# Fitting a nanobody to a Cys-tRNA deacylase

How does a binder grip a surface that mixes exposed backbone, an acidic side chain and hydrophobic patches? Polar groups need partners to replace the water they lose, while nonpolar groups need a close fit. That is the problem at this site on the Cys-tRNA(Pro)/Cys-tRNA(Cys) deacylase of Ketogulonicigenium vulgare.

Target sequence: MASTRGTLALSKAGISFSLHPYDYDPKAEHTGLAAAEALGLDPAIMLKTLMIEVDGKPACVAIPAGNSLSMKRAAAAFGAKQAAMMSVPKAEKLSGYHVGGIGPFGQMRPIRTVFEESAMSGPVIYINAGQRGLIMGIAPDDAARFLQAQIAPLVA

Starting nanobody: QVQLQESGGGLVQAGDSLRLSCTTSGSGFKDYIFGWFRQAPGEEREFGASILGKRGTNYADSVKGRFTISRDNAKNTVYLQMNSLKAEDTAVYYCAADLFPSVYDASSWKYWGQGTQVTVSS

Predicted structure:
């Protein structure tokens, strides 16, 4: 089974998670929806990880793969005035992961994460483990606690 | 808080097929990962197959291509279709469930059935 900085960090902390390889399609328009389809999972609990900037500072958000991020709500969640998508080269540099394989766990730089509240009320969420073609399942409370992440409304 | 009950085991000849069923009770069927493990006499439980969602399947090398795991959410039932059975497949087969197990590691799975015996004669 594959190992990433994220899976190593969670294991070191004694946090339970499951790992699910899938056939990564580099041509898919929406990587997170493609992962949900490949595994036959509800897209409402398959989260995509988005690297953003809030008042020019790096931030990380996780929202359901079928939803769009509200920049207004993202800014509010970080106590900022404005939010924008981070460029791909910067997102890869700061996360230490490649696009299509960015997850919130084990990122190269310490970046604040916020989770979309509508995804966090059930017993499990799915999110990229930090590698193209690799999804992890984890309890929402464990994910938020490990990352010291807030949970807030983020979706449009 | 899920209870699991296997059925469909029996005595068959090498080359035969057999389908095991695992019915569940309790809430949250759709949220669980399900697995089939097997235990031959004097052996530890070994991983056979697992399923996440509708298509997230994983198989031990020893059964890949011969066994197929599937699930029917309307019937709260998981199946193991076993084809081209061999004497080495003789074991008690256990259904298991958990939210986020380390799928190959039997000790990481929380819920287990009582097991059903499969015996393959040569």
């Amino acid at each position: 089974m594959a190992s990433t900085r994220g899976t190593l960090a969670l294991s070191k902390a004694g946090i339970s998670f499951s790992l699910h390889p899938y056939d990564y399609d580099p041509k898919a328009e929406h990587t997170g929806l493609a992962a949900a389809e490949a595994l036959g999972l509800d897209p409402a609990i398959m989260l995509k990880t988005l690297m953003i900037e809030v008042d020019g500072k790096p931030a990380c958000v996780a929202i359901p793969a079928g939803n769009s991020l509200s920049m207004k709500r993202a800014a509010a969640a970080f106590g900022a005035k404005q939010a924008a998508m981070m460029s791909v080269p910067k997102a890869e540099k700061l996360s230490g992961y490649h696009v299509g394989g960015i997850g919130p766990f084990g990122q190269m730089r310490p970046i604040r994460t916020v989770f979309e509240e509508s995804a966090m009320s059930g017993p499990v969420i799915y999110i990229n483990a930090g590698q193209r073609g690799l999804i992890m399942g984890i309890a929402p409370d464990d994910a938020a606690r490990f990352l010291q992440a807030q949970i807030a409304p983020l979706v449009a | 808080q899920v209870q699991l009950q296997e059925s469909g085991g029996g005595l068959v000849q090498a080359g035969d097929s057999l389908r095991l069923s695992c019915t569940t009770s309790g809430s949250g069927f759709k949220d669980y990962i399900f697995g089939w493990f097997r235990q031959a006499p004097g052996e530890e439980r070994e991983f056979g197959a697992s399923i996440l969602g509708k298509r997230g399947t994983n198989y031990a090398d020893s059964v890949k291509g011969r066994f197929t795991i599937s699930r029917d959410n309307a019937k709260n039932t998981v199946y193991l279709q076993m084809n081209s059975l061999k004497a080495e497949d003789t074991a008690v087969y256990y259904c298991a469930a958990d939210l986020f197990p380390s799928v190959y590691d039997a000790s990481s799975w929380k819920y287990w059935g009582q097991g059903t015996q499969v015996t393959v004669s040569s």

Every structure and binding outcome here is computed, not measured. Numbering is sequential along each chain rather than by an antibody scheme. Each candidate makes swaps in the incumbent, the best design so far, and is compared with it.

## CDR2 and its neighbours

Is the nanobody predicted to bind better or worse after Gly53→Arg/Arg55→Ile? Gly53 grazes target Leu39, Gly40 and Leu41. Arg55 forms a salt bridge with target Glu37, hydrogen-bonds to its backbone, packs against Glu37 and Leu39, and pairs its own backbone with that of Leu39.

Prediction: Far worse, with no reliable pose. Isoleucine cannot form the salt bridge, and arginine may not fit where glycine sits.

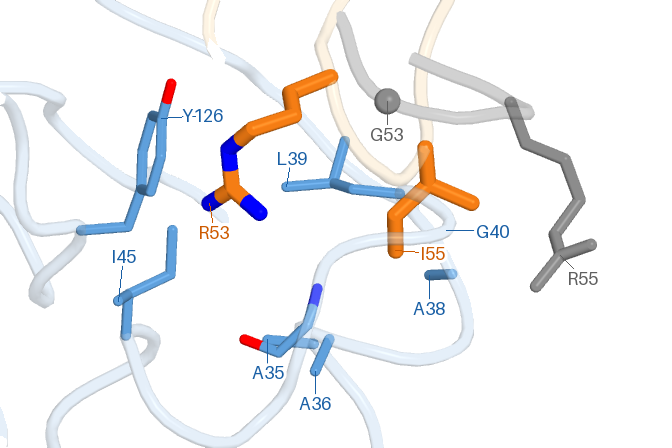
Gly53→Arg/Arg55→Ile near target Leu39 and Gly40, with old side chains gray, new ones orange and target residues blue. In every panel, a dashed line is a polar contact in that particular model; only those that persist from model to model count as bonds in the text.

If Arg55→Lys/Gly56→Asn were the only difference from the incumbent, would modelled binding stay the same? Arg55 pairs with target Glu37, and Gly56 makes a backbone hydrogen bond to target Leu39.

Prediction: No, it would fall sharply, and no convincing complex forms. Lysine keeps the charge, so suspicion leans toward asparagine disturbing the loop.

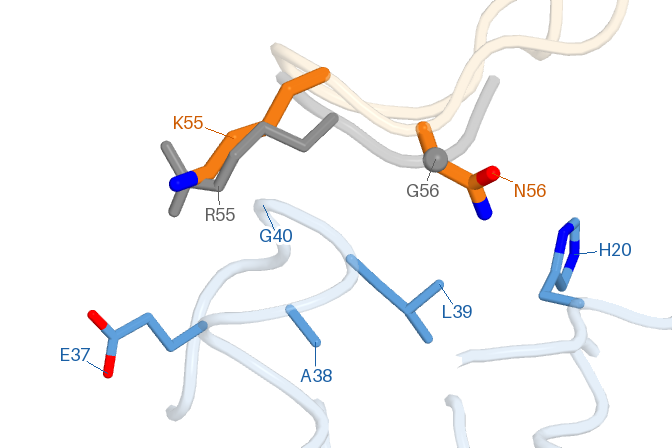
Arg55→Lys/Gly56→Asn near target Glu37 and Leu39.

What consequence does Lys54→Glu/Arg55→Gly have? Lys54 hydrogen-bonds through its backbone to target Leu39 and Gly40, next to the salt bridge from Arg55.

Prediction: Binding becomes much weaker, and its geometry uncertain. Removing two positive charges and adding a negative one near target Glu37 is plausibly costly.

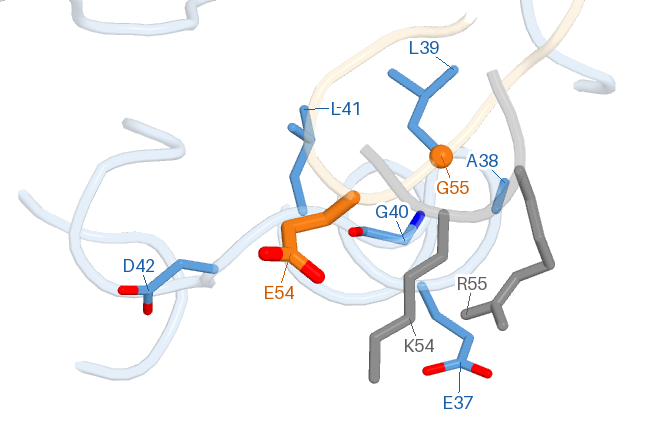
Lys54→Glu/Arg55→Gly near target Glu37, Leu39 and Gly40.

Does Arg55→Leu/Leu99→Asp help or hurt? Arg55 holds target Glu37, while Leu99 in CDR3 rests on target Pro123.

Prediction: It hurts badly, leaving no dependable pose. One swap removes a salt bridge and the other puts charge against a nonpolar ring, so either could be responsible.

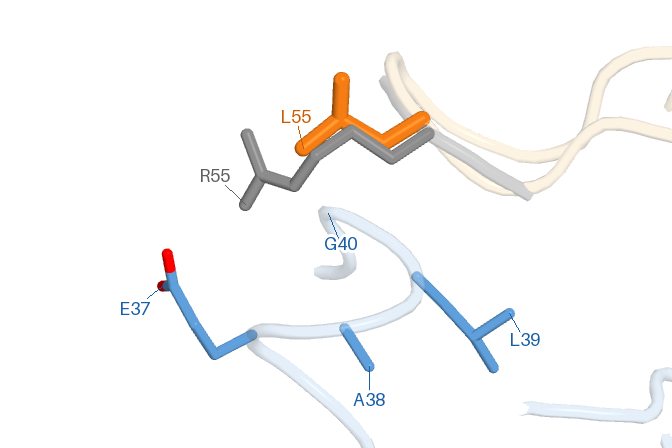
Arg55→Leu near target Glu37 and Leu39.

Would computed binding hold steady with Arg55→Lys/Ser102→Val? Arg55 pairs with target Glu37, and Ser102 in CDR3 only brushes target Phe17.

Prediction: No, it would increase, and this candidate becomes the incumbent. Lys55 keeps the salt bridge and backbone bond and lies along target Ala38, Leu39 and Gly40. Val102 grazes target Met1, while binder Leu99 and Tyr104 lose their packing on target Pro123 and Met1. Neither swap can take sole credit, but lysine's success here makes Asn56 the likelier cause of the earlier loss.

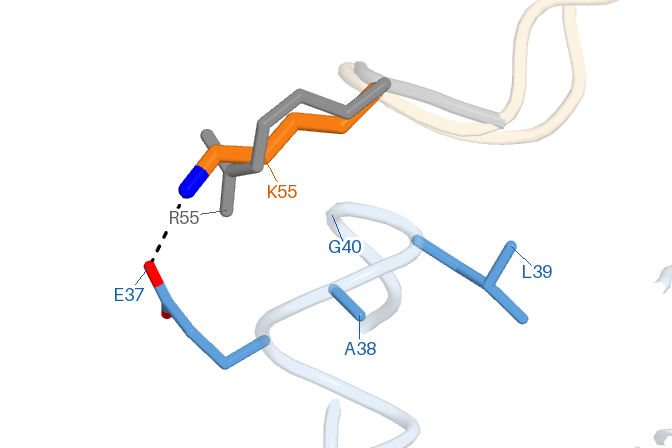
Arg55→Lys beside target Glu37, Ala38, Leu39 and Gly40.

What is Leu52→Ile/Gly53→Val expected to do to binding? Leu52 nestles against target His20, Leu41 and Tyr126, and Gly53 skims the target's Leu39 to Leu41 stretch.

Prediction: Binding weakens greatly, with no credible placement. Two adjacent β-branched residues may crowd or reshape the loop.

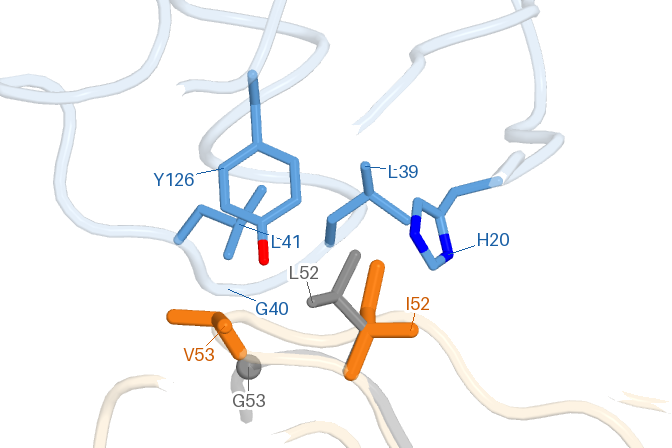
Leu52→Ile/Gly53→Val near target His20, Leu41 and Tyr126.

Is predicted binding better or worse after Leu52→Gln/Lys55→Ile? Leu52 covers the patch around target Leu41, and Lys55 pairs with target Glu37.

Prediction: Much worse, and the pose is unresolved. A polar amide replaces a hydrophobic contact while a hydrocarbon replaces a charge, probably mismatching both spots.

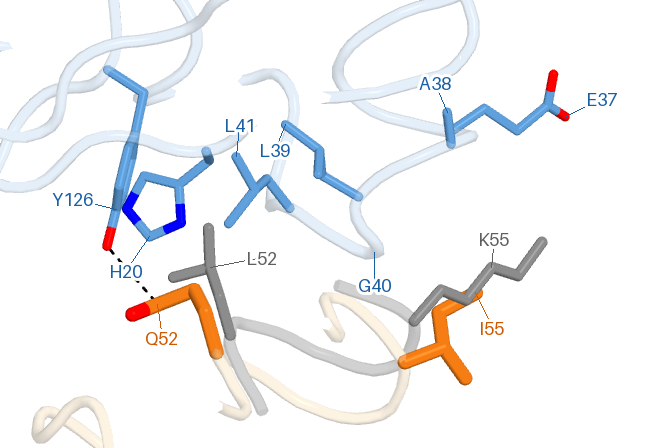
Leu52→Gln/Lys55→Ile near target His20, Glu37, Leu41 and Tyr126.

Would Lys55→Val/Leu99→Asp leave modelled binding unchanged? Lys55 supplies the salt bridge, while Leu99 now only skirts target Ser18 and Pro123.

Prediction: No, it would drop steeply, without a trustworthy complex. With Leu99 so lightly engaged, the lost salt bridge is the natural suspect, though aspartate may carry its own penalty.

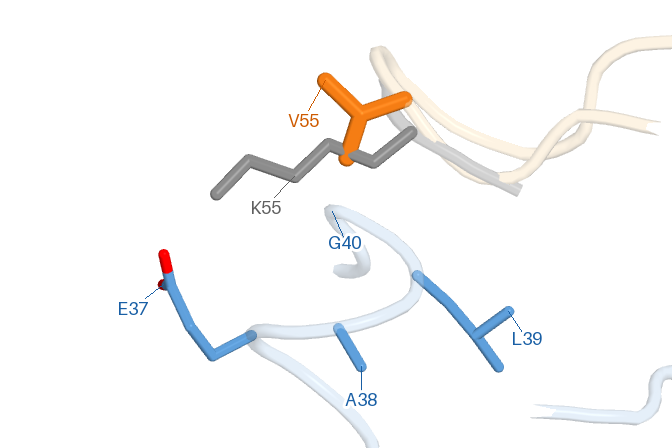
Lys55→Val near target Glu37 and Leu39.

## The hydrophobic patches

How does Leu52→Ile/Phe100→Thr affect computed binding? Leu52 contacts target His20, Leu41 and Tyr126. Phe100 in CDR3 spreads over target Ser16, Phe17, Val124, Gly137, Ile138 and Ala139.

Prediction: Binding becomes stronger, and both swaps carry forward. Ile52 keeps the same partners, Thr100 packs only on target Phe17 and Ile138, and binder Tyr104 regains target Met1. The contacts do not readily explain the gain. Since Ile52 is tolerated here, Val53 probably caused the earlier trouble.

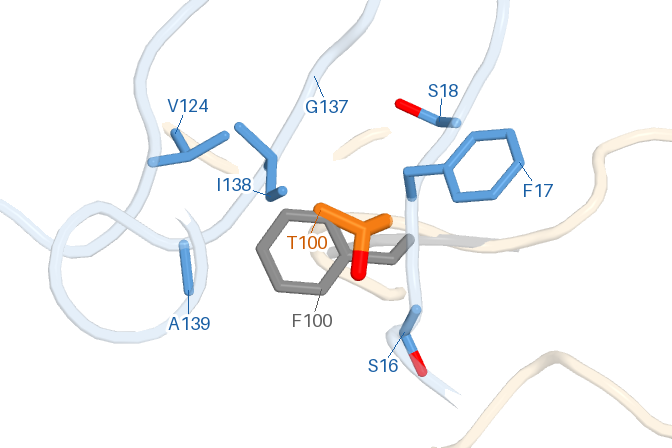
Phe100→Thr near target Phe17 and Ile138.

Would the nanobody be expected to bind better or worse with Asp31→Trp/Val103→Ile? Asp31 in CDR1 lies against target Pro123, and Val103 in CDR3 just reaches target Leu19 and His20.

Prediction: Better, giving a new incumbent. Trp31 covers target Ile45, Gly122, Pro123 and Val124, while Ile103 stays marginal. A broad ring should suit this nonpolar patch better than a carboxylate, making tryptophan the likely contributor, although it is not tested alone.

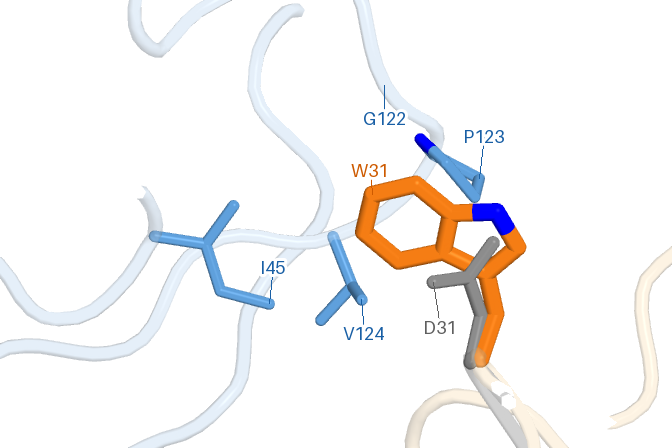
Asp31→Trp against target Ile45, Gly122, Pro123 and Val124.

## The helix end and surrounding contacts

If Lys54→Ser/Lys55→Arg were the only change, would predicted binding remain the same? Lys54 bonds to the backbone of target Leu39 and Gly40. Lys55 engages both the charge and the backbone of target Glu37.

Prediction: Yes, roughly, so the incumbent stays. Ser54 keeps both backbone bonds, and Arg55 keeps both links to Glu37. Position 54 seems to work through its main chain, and either positive residue serves at 55.

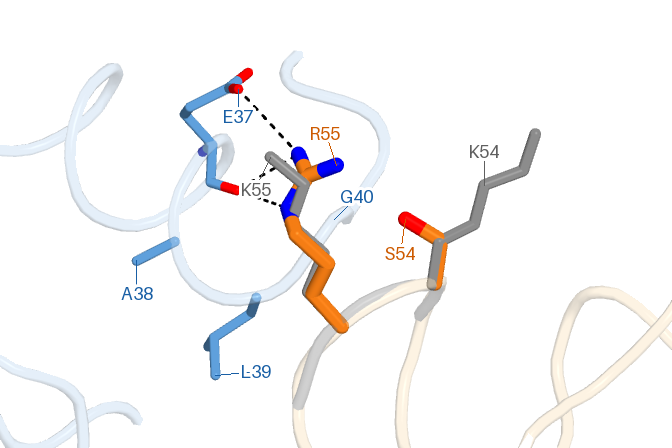
Lys54→Ser/Lys55→Arg beside target Glu37, Leu39 and Gly40.

What follows from Ile33→Arg/Lys55→Gln? Ile33 in CDR1 leans on target His20, and Lys55 pairs with target Glu37.

Prediction: Binding becomes far weaker, with no settled pose. Glutamine can hydrogen-bond but cannot form a salt bridge, and arginine may fit poorly against His20.

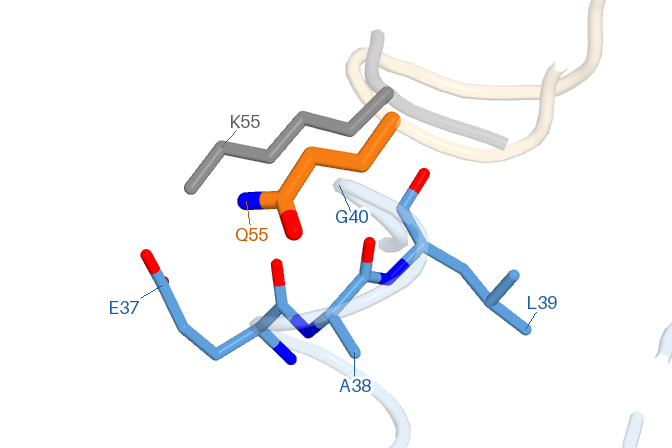
Lys55→Gln near target Glu37 and Leu39.

Does Gly56→Gln/Val102→Asp improve modelled binding or worsen it? Gly56 bonds to the backbone of target Leu39, and Val102 grazes target Phe17.

Prediction: It worsens greatly. Gln56 packs on target Leu39 and hydrogen-bonds to the backbone of target Pro21, but binder residues 54, 55 and 56 all lose their backbone bonds to Leu39. Binder Trp31 also loses target Gly122, and Asp102 only brushes target Met1 and Phe17. A side chain at 56 probably displaces the loop, and one new bond seems poor compensation.

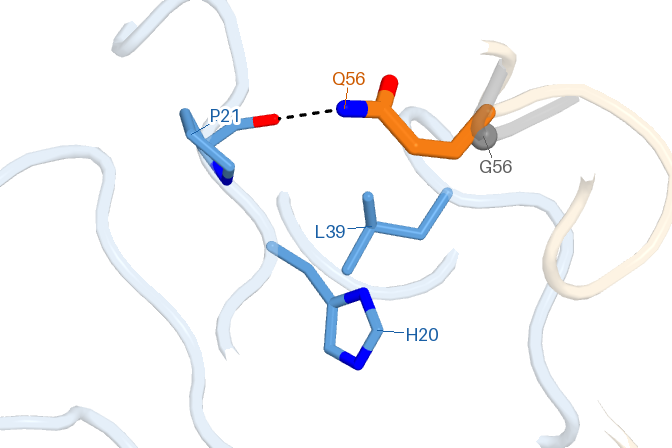
Gly56→Gln near target His20, Pro21 and Leu39.

Would computed binding be the same after Gly53→Leu/Thr100→Gln? Gly53 sits lightly beside target Leu39 to Leu41, and Thr100 packs on target Phe17 and Ile138.

Prediction: No, it would decrease greatly, with no reliable pose. All three replacements of Gly53 accompany large losses, suggesting little room there, though Gln100 may share the blame.

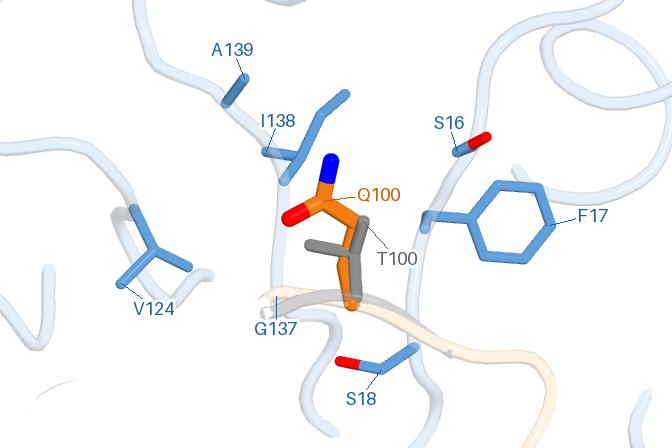
Thr100→Gln near target Phe17 and Ile138.

What effect does Trp31→Asn/Ile52→Tyr have? Trp31 covers the patch around target Pro123, and Ile52 meets target His20, Leu41 and Tyr126.

Prediction: Binding becomes much weaker, and no clear pose emerges. Asparagine probably gives up hydrophobic coverage, while tyrosine may overfill a space suited to leucine or isoleucine.

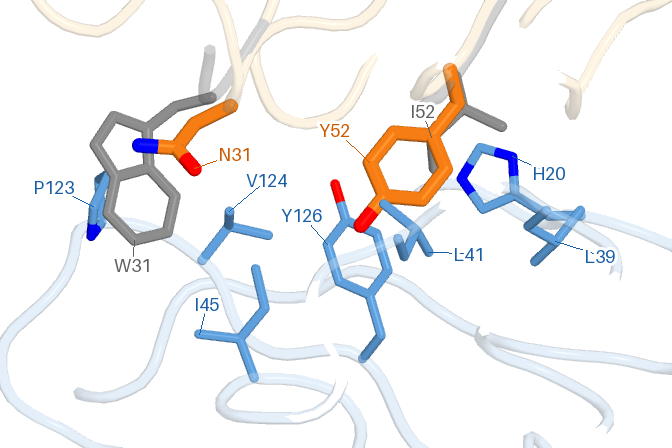
Trp31→Asn/Ile52→Tyr near target His20, Leu41, Pro123 and Tyr126.

## The whole interface

The best design carries Asp31→Trp/Leu52→Ile/Arg55→Lys/Phe100→Thr/Ser102→Val/Val103→Ile. It is predicted to bind far better than the starting nanobody, with a confidently modelled interface.

Final nanobody: QVQLQESGGGLVQAGDSLRLSCTTSGSGFKWYIFGWFRQAPGEEREFGASIIGKKGTNYADSVKGRFTISRDNAKNTVYLQMNSLKAEDTAVYYCAADLTPVIYDASSWKYWGQGTQVTVSS

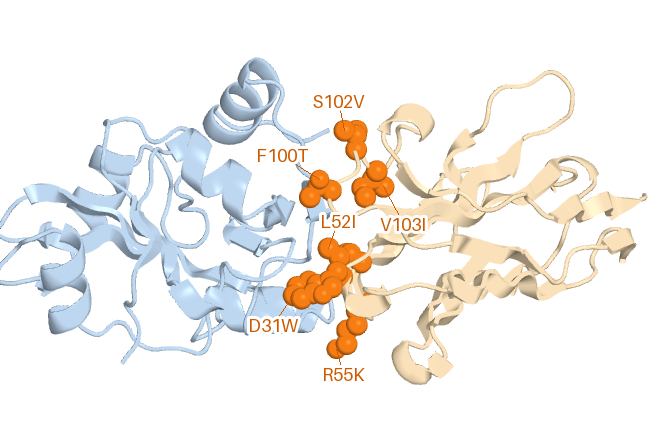
The final complex, with the target pale blue, the binder pale orange and side chains that differ from the start as orange spheres.

Because swaps come in pairs, preferences at single positions are inferences. The predictions favor a CDR2 whose residues 54 to 56 pair backbone to backbone with target Leu39 and Gly40. Position 55 wants lysine or arginine facing target Glu37, while 54 accepts lysine or serine.

Around that anchor, they favor leucine or isoleucine at binder position 52 against target His20, Leu41 and Tyr126, and tryptophan at 31 over the target's Pro123 patch. Binder Ile33, Leu99 and Tyr104 add packing, and a small threonine suffices at 100 against target Phe17 and Ile138.

They argue against replacing the binder's glycines at 53 and 56, removing the positive charge at 55, putting polar or aromatic side chains at 52, and introducing charge at 33, 99 or 102.